Biochemist: What is the target, and where does the binder sit?

Structural biologist: It is the flagellar protein FliT from Zobellella denitrificans. The site is mostly helical, with hydrophobic side chains flanked by charged ones. All structures and outcomes here are computed, with no binding measurements behind them.

Biochemist: The target sequence is: MSHLARLLELDQELLAIFEQPEQLDEAALNTRLEERGALLQAVIAEANISPEQAQALVDRSRALKQGAEQARARLAERLATMKKGQASARAYNQVKQQE

The starting design, a 63-residue minibinder, is: MLTKEQKKKLIKIFFLLAVIAGNSGKKEAMEIYKDVKELGISKEEFEKLFEEFKEEYKEILKN

Modelled complex:
């Protein structure tokens, strides 16, 4: 499998992971980013991609950026919801102690 | 309640997502802190972890 084909496969895996941000695994994400960096370096070193292939890489990088932003926003919403649940539990316990 | 290690891993996920989005500068670090401060991490602890992650990722990018 060429470096370019593997890069496409890896980017598709990342986009899929971003659709389920609650299941993100730190180690798996870090490993994929390391691999992606190495693949990009290899593609650049080979210097044999067409303008169309380069445009596809740019378009896919834009999709990854948007996917990562959306995943972050969903995780932030989950944290805010968890904090509200903790605050509600604390308020409930205070009321219960006053009875 | 999340353990200290679970909190660190979650904050790293936020960091890695920001790097992918091209938003790893100082302004973006403060936006991440607003999101993760809900975990109870102090600003000082966050800044230390964020610098640690930036240094780790900087080496990965050079390769």
């Amino acid at each position: 499998m060429s470096h370019l084909a593997r890069l496409l496969e890896l980017d598709q895996e990342l986009l899929a992971i971003f659709e389920q941000p609650e299941q993100l695994d730190e180690a798996a994400l870090n490993t994929r980013l390391e691999e992606r960096g190495a693949l990009l370096q290899a593609v650049i070193a080979e210097a044999n991609i067409s303008p169309e292939q380069a445009q596809a890489l740019v378009d896919r990088s834009r999709a990854l950026k948007q996917g990562a932003e959306q995943a972050r926003a969903r995780l932030a919403e989950r944290l805010a919801t968890m904090k509200k649940g903790q605050a509600s539990a604390r308020a409930y316990n205070q009321v219960k102690q006053q009875e | 309640m999340l353990t200290k290690e679970q909190k660190k891993k979650l904050i790293k996920i936020f960091f890695l997502l920001a790097v992918i989005a091209g938003n790893s500068g100082k302004k973006e670090a403060m936006e991440i802190y607003k999101d993760v401060k809900e975990l109870g991490i102090s600003k000082e602890e966050f800044e230390k972890l964020f610098e640690e992650f930036k240094e780790e990722y900087k080496e990965i990018l050079k390769n």

Each mutant builds on the best so far, the working design. Would the binder's Glu38Asp outcompete the start?

Structural biologist: Plausibly not; they are predicted to be evenly matched. On helix 2, either acid forms a salt bridge with target Lys83, so the shorter reach seems sufficient. Glu38 stays.

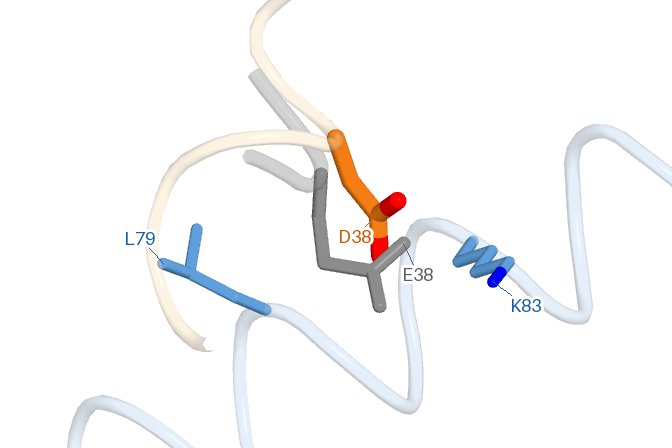
Glu38Asp near target Leu79 and Lys83, with the old side chain gray, the new one orange and target residues blue. Dashes in these pictures mark polar contacts in a single prediction; a bond that most other predictions lack is treated as absent in the text.

Biochemist: In which direction does Val36Lys push binding?

Structural biologist: Sharply downward, in the prediction. Binder Val36, on helix 2, only grazes target Leu79, and the mutant has no reliable docked position. The contacts don't explain so large a loss.

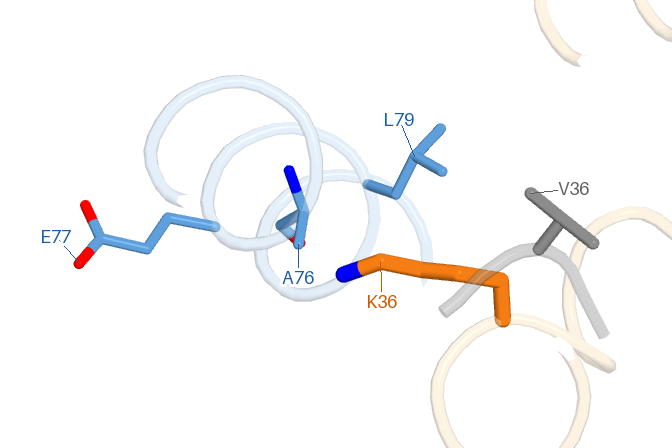
Val36Lys overlaid on the earlier pose, near target Ala76, Glu77 and Leu79.

Biochemist: Where, if anywhere, would Ile20Val+Asp35Glu move binding?

Structural biologist: Upward, as modelled, and this becomes the working design. On helix 1, Val20 keeps isoleucine's contacts with target Phe18, Leu33, Leu64 and Ala68. On helix 2, Glu35 keeps the salt bridge to target Arg72 and the packing on Ala76. With partners unchanged, the fit may be better, but this pair cannot tell us which substitution helps.

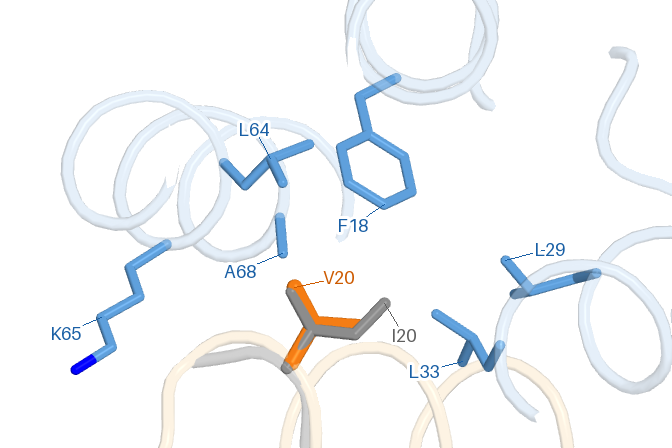
Ile20Val among target Phe18, Leu29, Leu33, Leu64, Lys65 and Ala68.

Biochemist: If Glu38Val+Ile60Leu were the only change, would binding remain the same?

Structural biologist: No, it is predicted to increase, and both carry forward. Binder Glu38 by now only brushes target Leu79, whereas valine packs against Leu79 and Lys83, plausibly a better match for a leucine and a lysine's hydrocarbon stem. On helix 3, Leu60 keeps target Leu33 and leaves Glu34. Binder Ile13 also gains target Asp25, and binder Ile32 gains Arg72. The credit can't be divided.

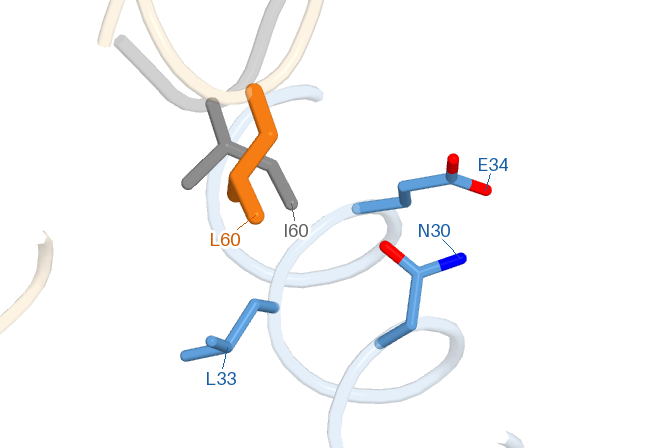
Ile60Leu beside target Asn30, Leu33 and Glu34.

Biochemist: Would the Phe14Leu mutant lose grip?

Structural biologist: Yes, its predicted grip loosens greatly. The ring on binder helix 1 spans target Arg72, Leu75, Ala76 and Leu79, while leucine reaches only Leu75. Hydrophobicity alone seems insufficient without that broad surface.

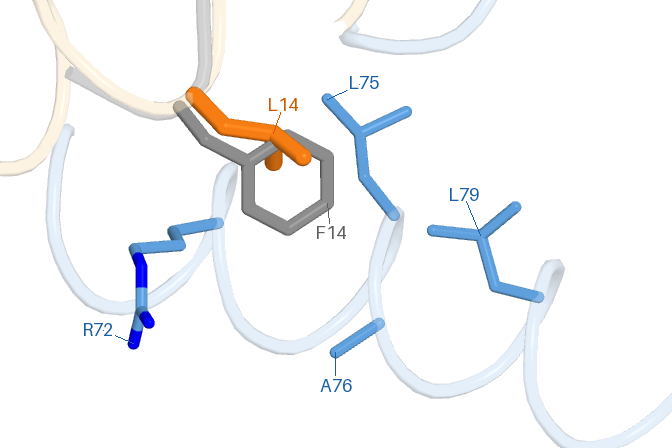
Phe14Leu against target Arg72, Leu75, Ala76 and Leu79.

Biochemist: Would Leu17Glu+Glu35Gly outcompete the working design?

Structural biologist: No, it is predicted to lose badly, with no settled placement. Binder Leu17, on helix 1, packs among target Phe18, Leu24, Ala68, Ala71 and Arg72, where burying a charge should be costly. Glycine at 35 removes the salt bridge to target Arg72 and may weaken the helix. Either could be responsible.

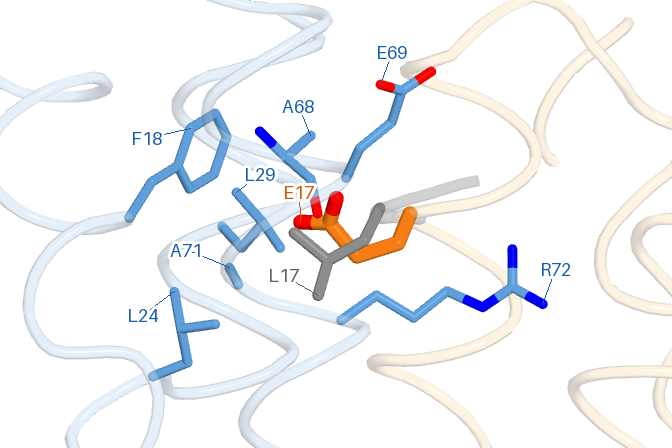
Leu17Glu overlaid on the earlier pose, near target Phe18, Leu24, Ala68, Ala71 and Arg72.

Biochemist: Which way does Val20Ile+Val38Glu push binding?

Structural biologist: Downward, by the prediction. Binder Ile20 touches the same residues as valine, but Glu38 keeps only target Lys83, giving up Leu79. Binder Ile32 loses target Arg72, and binder Tyr57 its hydrogen bond to target Glu26. That fits a preference for the valines without proving either one.

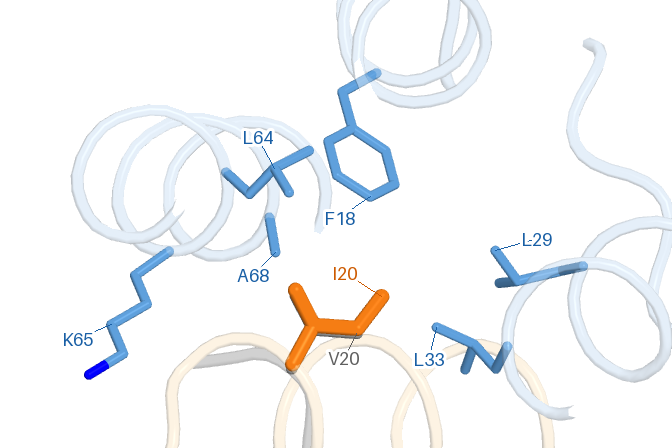
Val20Ile among target Phe18, Leu29, Leu33, Leu64, Lys65 and Ala68.

Biochemist: In what direction, if any, would Glu35Asp move binding?

Structural biologist: Downward, as computed, so glutamate matters in its own right. Aspartate still pairs with target Arg72 and touches Ala76. Binder Lys12 gains a salt bridge to target Glu26, but binder Ile32 and Tyr57 again lose their holds on Arg72 and Glu26. Perhaps the longer acid reaches the arginine without displacing other contacts.

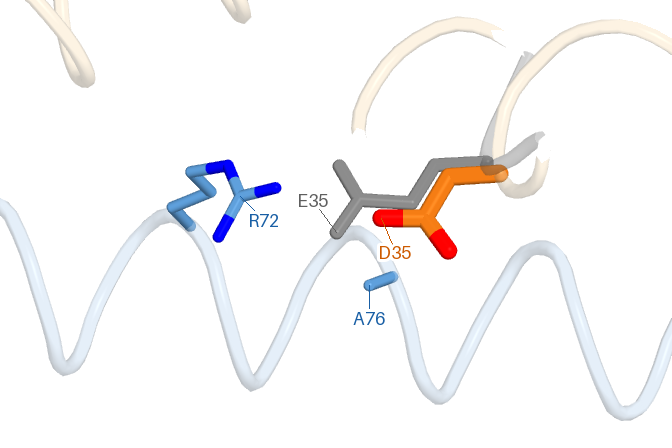
Glu35Asp beside target Arg72 and Ala76.

Biochemist: With Lys9Asn+Ile13Arg, would binding remain the same?

Structural biologist: Yes, about the same is predicted, so neither is kept. Both lie on helix 1, where position 9 skims target Glu26 either way. Ile13 packs on target Leu24, Asp25 and Glu26; arginine adds a salt bridge to Glu26 and hydrogen bonds to the backbone of target Pro21, Glu22 and Leu24. Binder Lys12, Leu16 and Val20 each give up some packing, which may offset those gains.

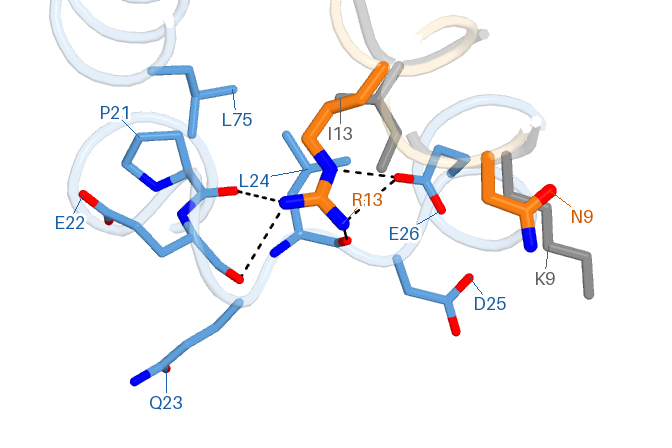
Ile13Arg and Lys9Asn near target Pro21, Glu22, Leu24, Glu26 and Leu75.

Biochemist: Would Phe14Leu+Leu17Ser loosen the grip?

Structural biologist: Yes, severely in the prediction, which finds no dependable binding arrangement. Phe14Leu is already costly alone, and a small polar serine probably leaves the hydrophobic patch around target Phe18 uncovered. Serine's share is unknown.

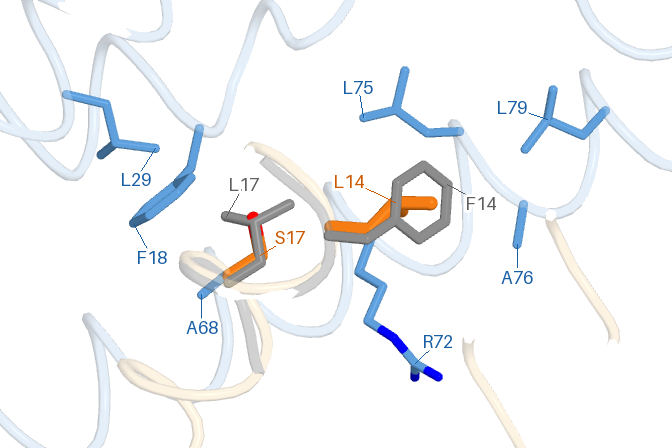
Leu17Ser and Phe14Leu near target Phe18, Ala68, Arg72, Leu75 and Leu79.

Biochemist: Would Ile13Asp+Glu35Leu outcompete the working design?

Structural biologist: No, it is expected to fall far behind, and its position on the target is uncertain. Binder Asp13 would face the acidic target Asp25 and Glu26, while Leu35 cannot form a salt bridge with target Arg72. Both are plausible causes.

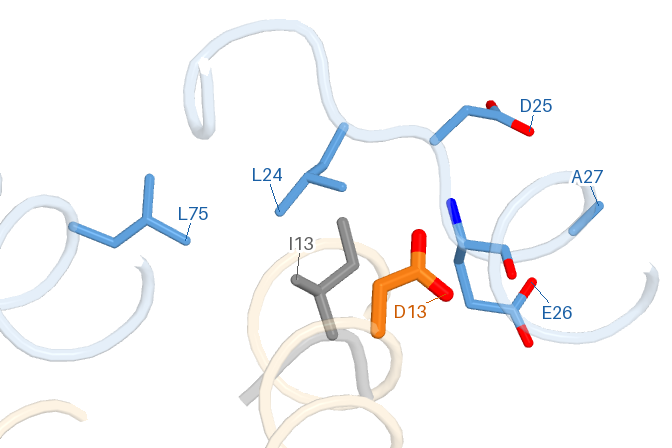
Ile13Asp overlaid on the earlier pose, near target Leu24, Asp25 and Glu26.

Biochemist: In which direction does Leu17Tyr+Leu60Phe push binding?

Structural biologist: Downward, as modelled. Binder Tyr17 newly reaches target Pro21, Leu29 and Leu75 but leaves Leu24, and Phe60 stays on target Leu33. Binder Ile13, Ile32 and Leu39 lose their packing on target Asp25, Arg72 and Leu79, respectively. The extra bulk may prop the surfaces apart, though either ring could do that.

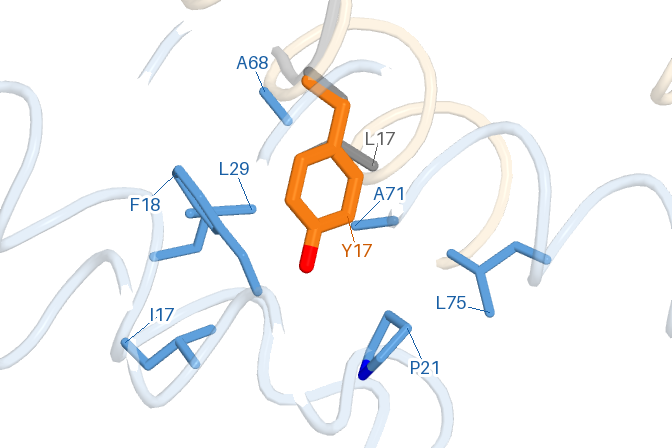
Leu17Tyr among target Phe18, Pro21, Leu29, Ala68, Ala71 and Leu75.

Biochemist: Where would Leu17Phe+Tyr57Gln move binding?

Structural biologist: Far downward, in the prediction. Binder Phe17 keeps leucine's partners and adds target Pro21, Leu29 and Leu75. On helix 3, Tyr57 hydrogen-bonds to target Glu26 and packs on Asn30, whereas glutamine hydrogen-bonds to Asn30. Binder Ile13 loses target Asp25, and binder Leu60 loses Leu33. Crowding at 17 is again a suspect, but it isn't isolated.

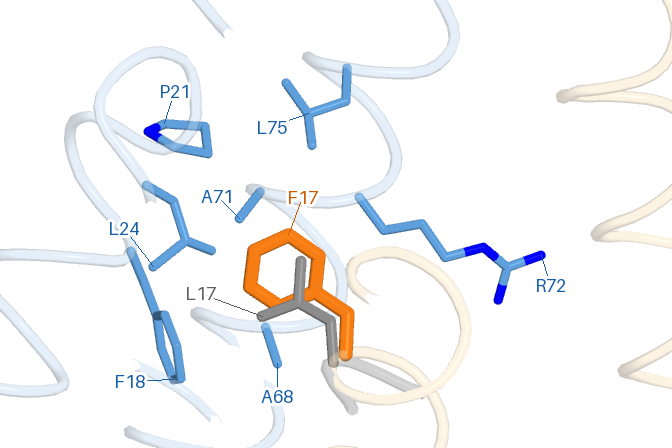
Leu17Phe among target Phe18, Pro21, Leu24, Ala68, Ala71, Arg72 and Leu75.

Biochemist: If Tyr57Asn were the only difference, would binding remain the same?

Structural biologist: No, predicted binding increases, making this the working design. Binder Asn57 trades tyrosine's hydrogen bond to target Glu26 for one to Asn30. A compact amide may suit this polar spot better than a bulky ring. Glutamine makes that bond too, so the bond alone guarantees nothing.

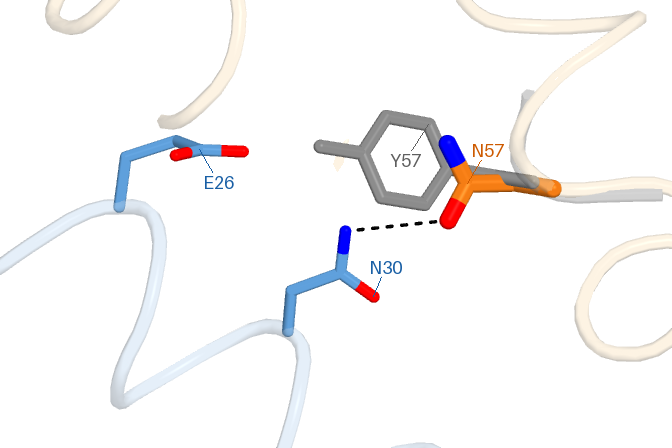
Tyr57Asn beside target Glu26 and Asn30.

Biochemist: Would the Glu35Asp+Leu60Ile mutant lose grip?

Structural biologist: Yes, its computed grip loosens. Binder Asp35 keeps its partners, and Ile60 touches target Glu34 as well as Leu33. Target Arg72 gains a backbone hydrogen bond with binder Glu31 but loses binder Ile32. Aspartate's earlier cost could explain this without any penalty from isoleucine.

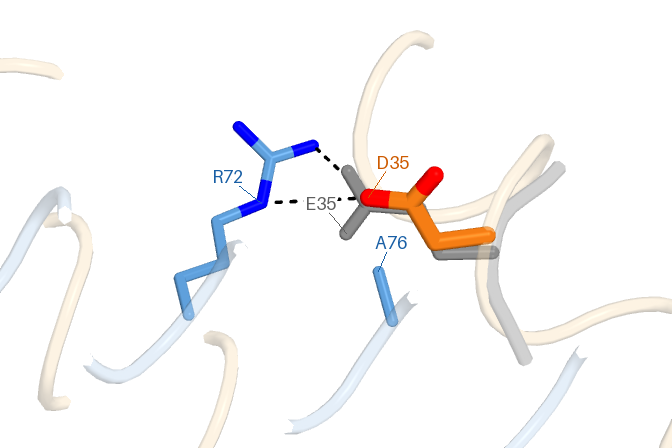
Glu35Asp next to target Arg72 and Ala76.

Biochemist: Would Leu60Arg outcompete the working design?

Structural biologist: No, it is predicted to lose. Arginine still packs on target Leu33 and hydrogen-bonds to the side chain and backbone of target Asn30, but binder Asn57 loses its own bond there. The two seem to compete for one partner.

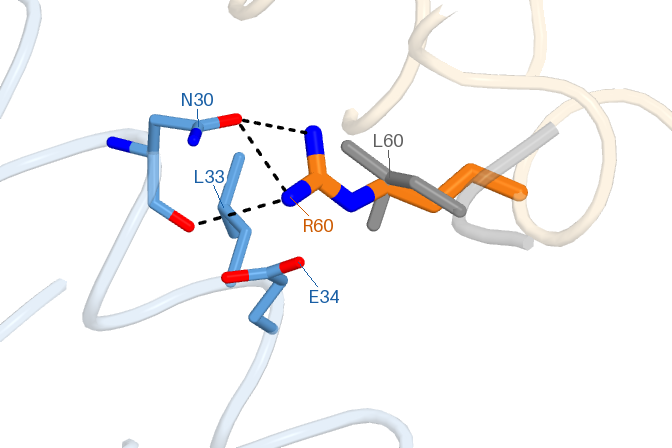
Leu60Arg beside target Asn30, Leu33 and Glu34.

Biochemist: Which way does Met1Glu push binding?

Structural biologist: Nowhere; predicted binding stays about level. Neither residue at the binder's loop-like tip makes a lasting contact with the target, which probably explains the indifference. Met1 stays.

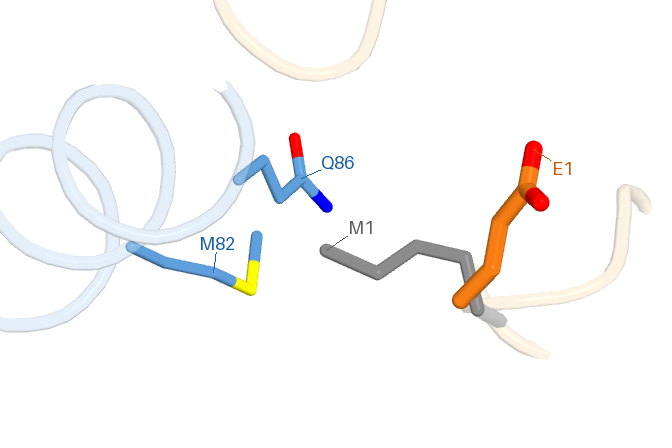
Met1Glu with target Met82 and Gln86.

Biochemist: In what direction, if any, would Glu35Tyr+Asn57Ser move binding?

Structural biologist: Downward, as modelled. Binder Tyr35 hydrogen-bonds to target Arg72 and packs on it and Ala76, but offers no charge. Arg72 also loses a salt bridge from binder Glu28 and packing from binder Ile32. Ser57 hardly reaches target Asn30. Both changes could contribute.

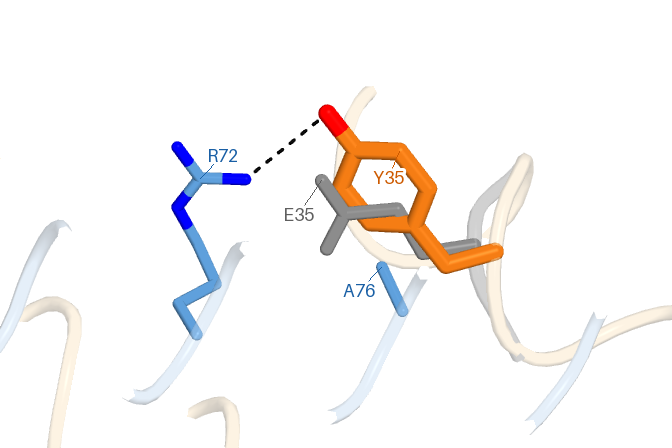
Glu35Tyr beside target Arg72 and Ala76.

Biochemist: With Glu59Met alone, would binding remain the same?

Structural biologist: Yes, it is expected to stay about the same. Binder Glu59, on helix 3, only grazes target Gln41, and methionine makes no steady contact, so little seems at stake. Glu59 stays.

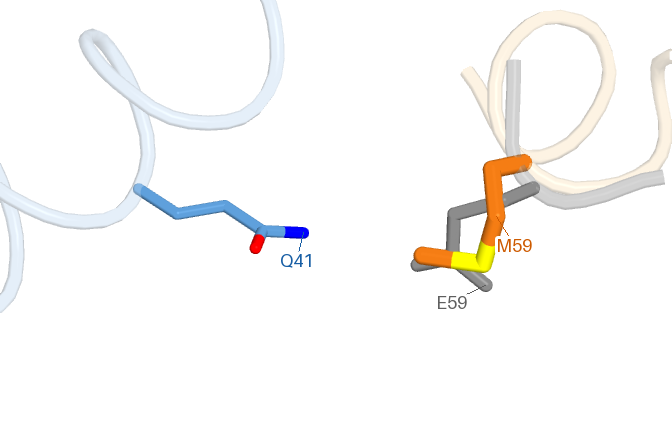
Glu59Met near target Gln41.

Biochemist: Which design comes out best overall?

Structural biologist: The one carrying Ile20Val+Asp35Glu+Glu38Val+Tyr57Asn+Ile60Leu. It is predicted to bind far better than the start, with a confidently modelled interface.

Its sequence is: MLTKEQKKKLIKIFFLLAVVAGNSGKKEAMEIYKEVKVLGISKEEFEKLFEEFKEENKELLKN

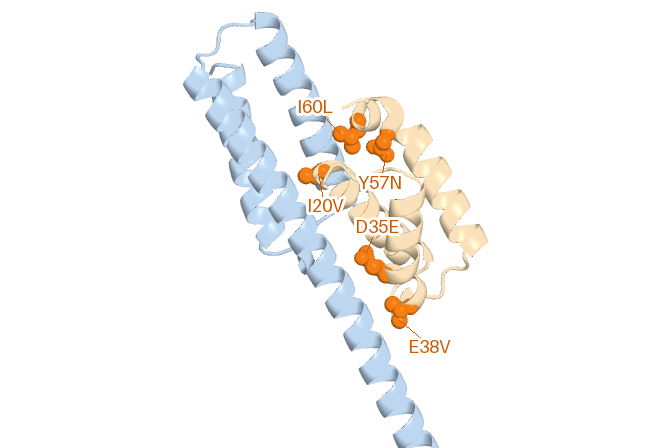
The final complex, with the target pale blue, the binder pale orange and side chains that differ from the start as orange spheres.

Biochemist: So what does this target want from a binder?

Structural biologist: The predictions favor a hydrophobic face on binder helix 1: a broad ring at 14 across target Arg72, Leu75, Ala76 and Leu79, with Leu17 and Val20 against target Phe18 and Ala68. On helix 2 they favor glutamate at 35 for target Arg72, with Glu28 and Ile32 alongside, and valine at 38 against target Leu79 and Lys83. On helix 3 they favor a short amide at 57 for target Asn30 and leucine at 60 on target Leu33. Phe14, Glu35, Asn57 and Leu60 have support from single substitutions; the choices at 17, 20 and 38 rest on paired ones.

They disfavor leucine at 14, aspartate at 35, lysine at 36 and arginine at 60 on the binder. Less certainly, they argue against polar or aromatic residues at 17, and against an acid at 13 facing the target's acidic loop. Added contacts alone do not ensure better predicted binding, particularly when existing ones are lost in exchange.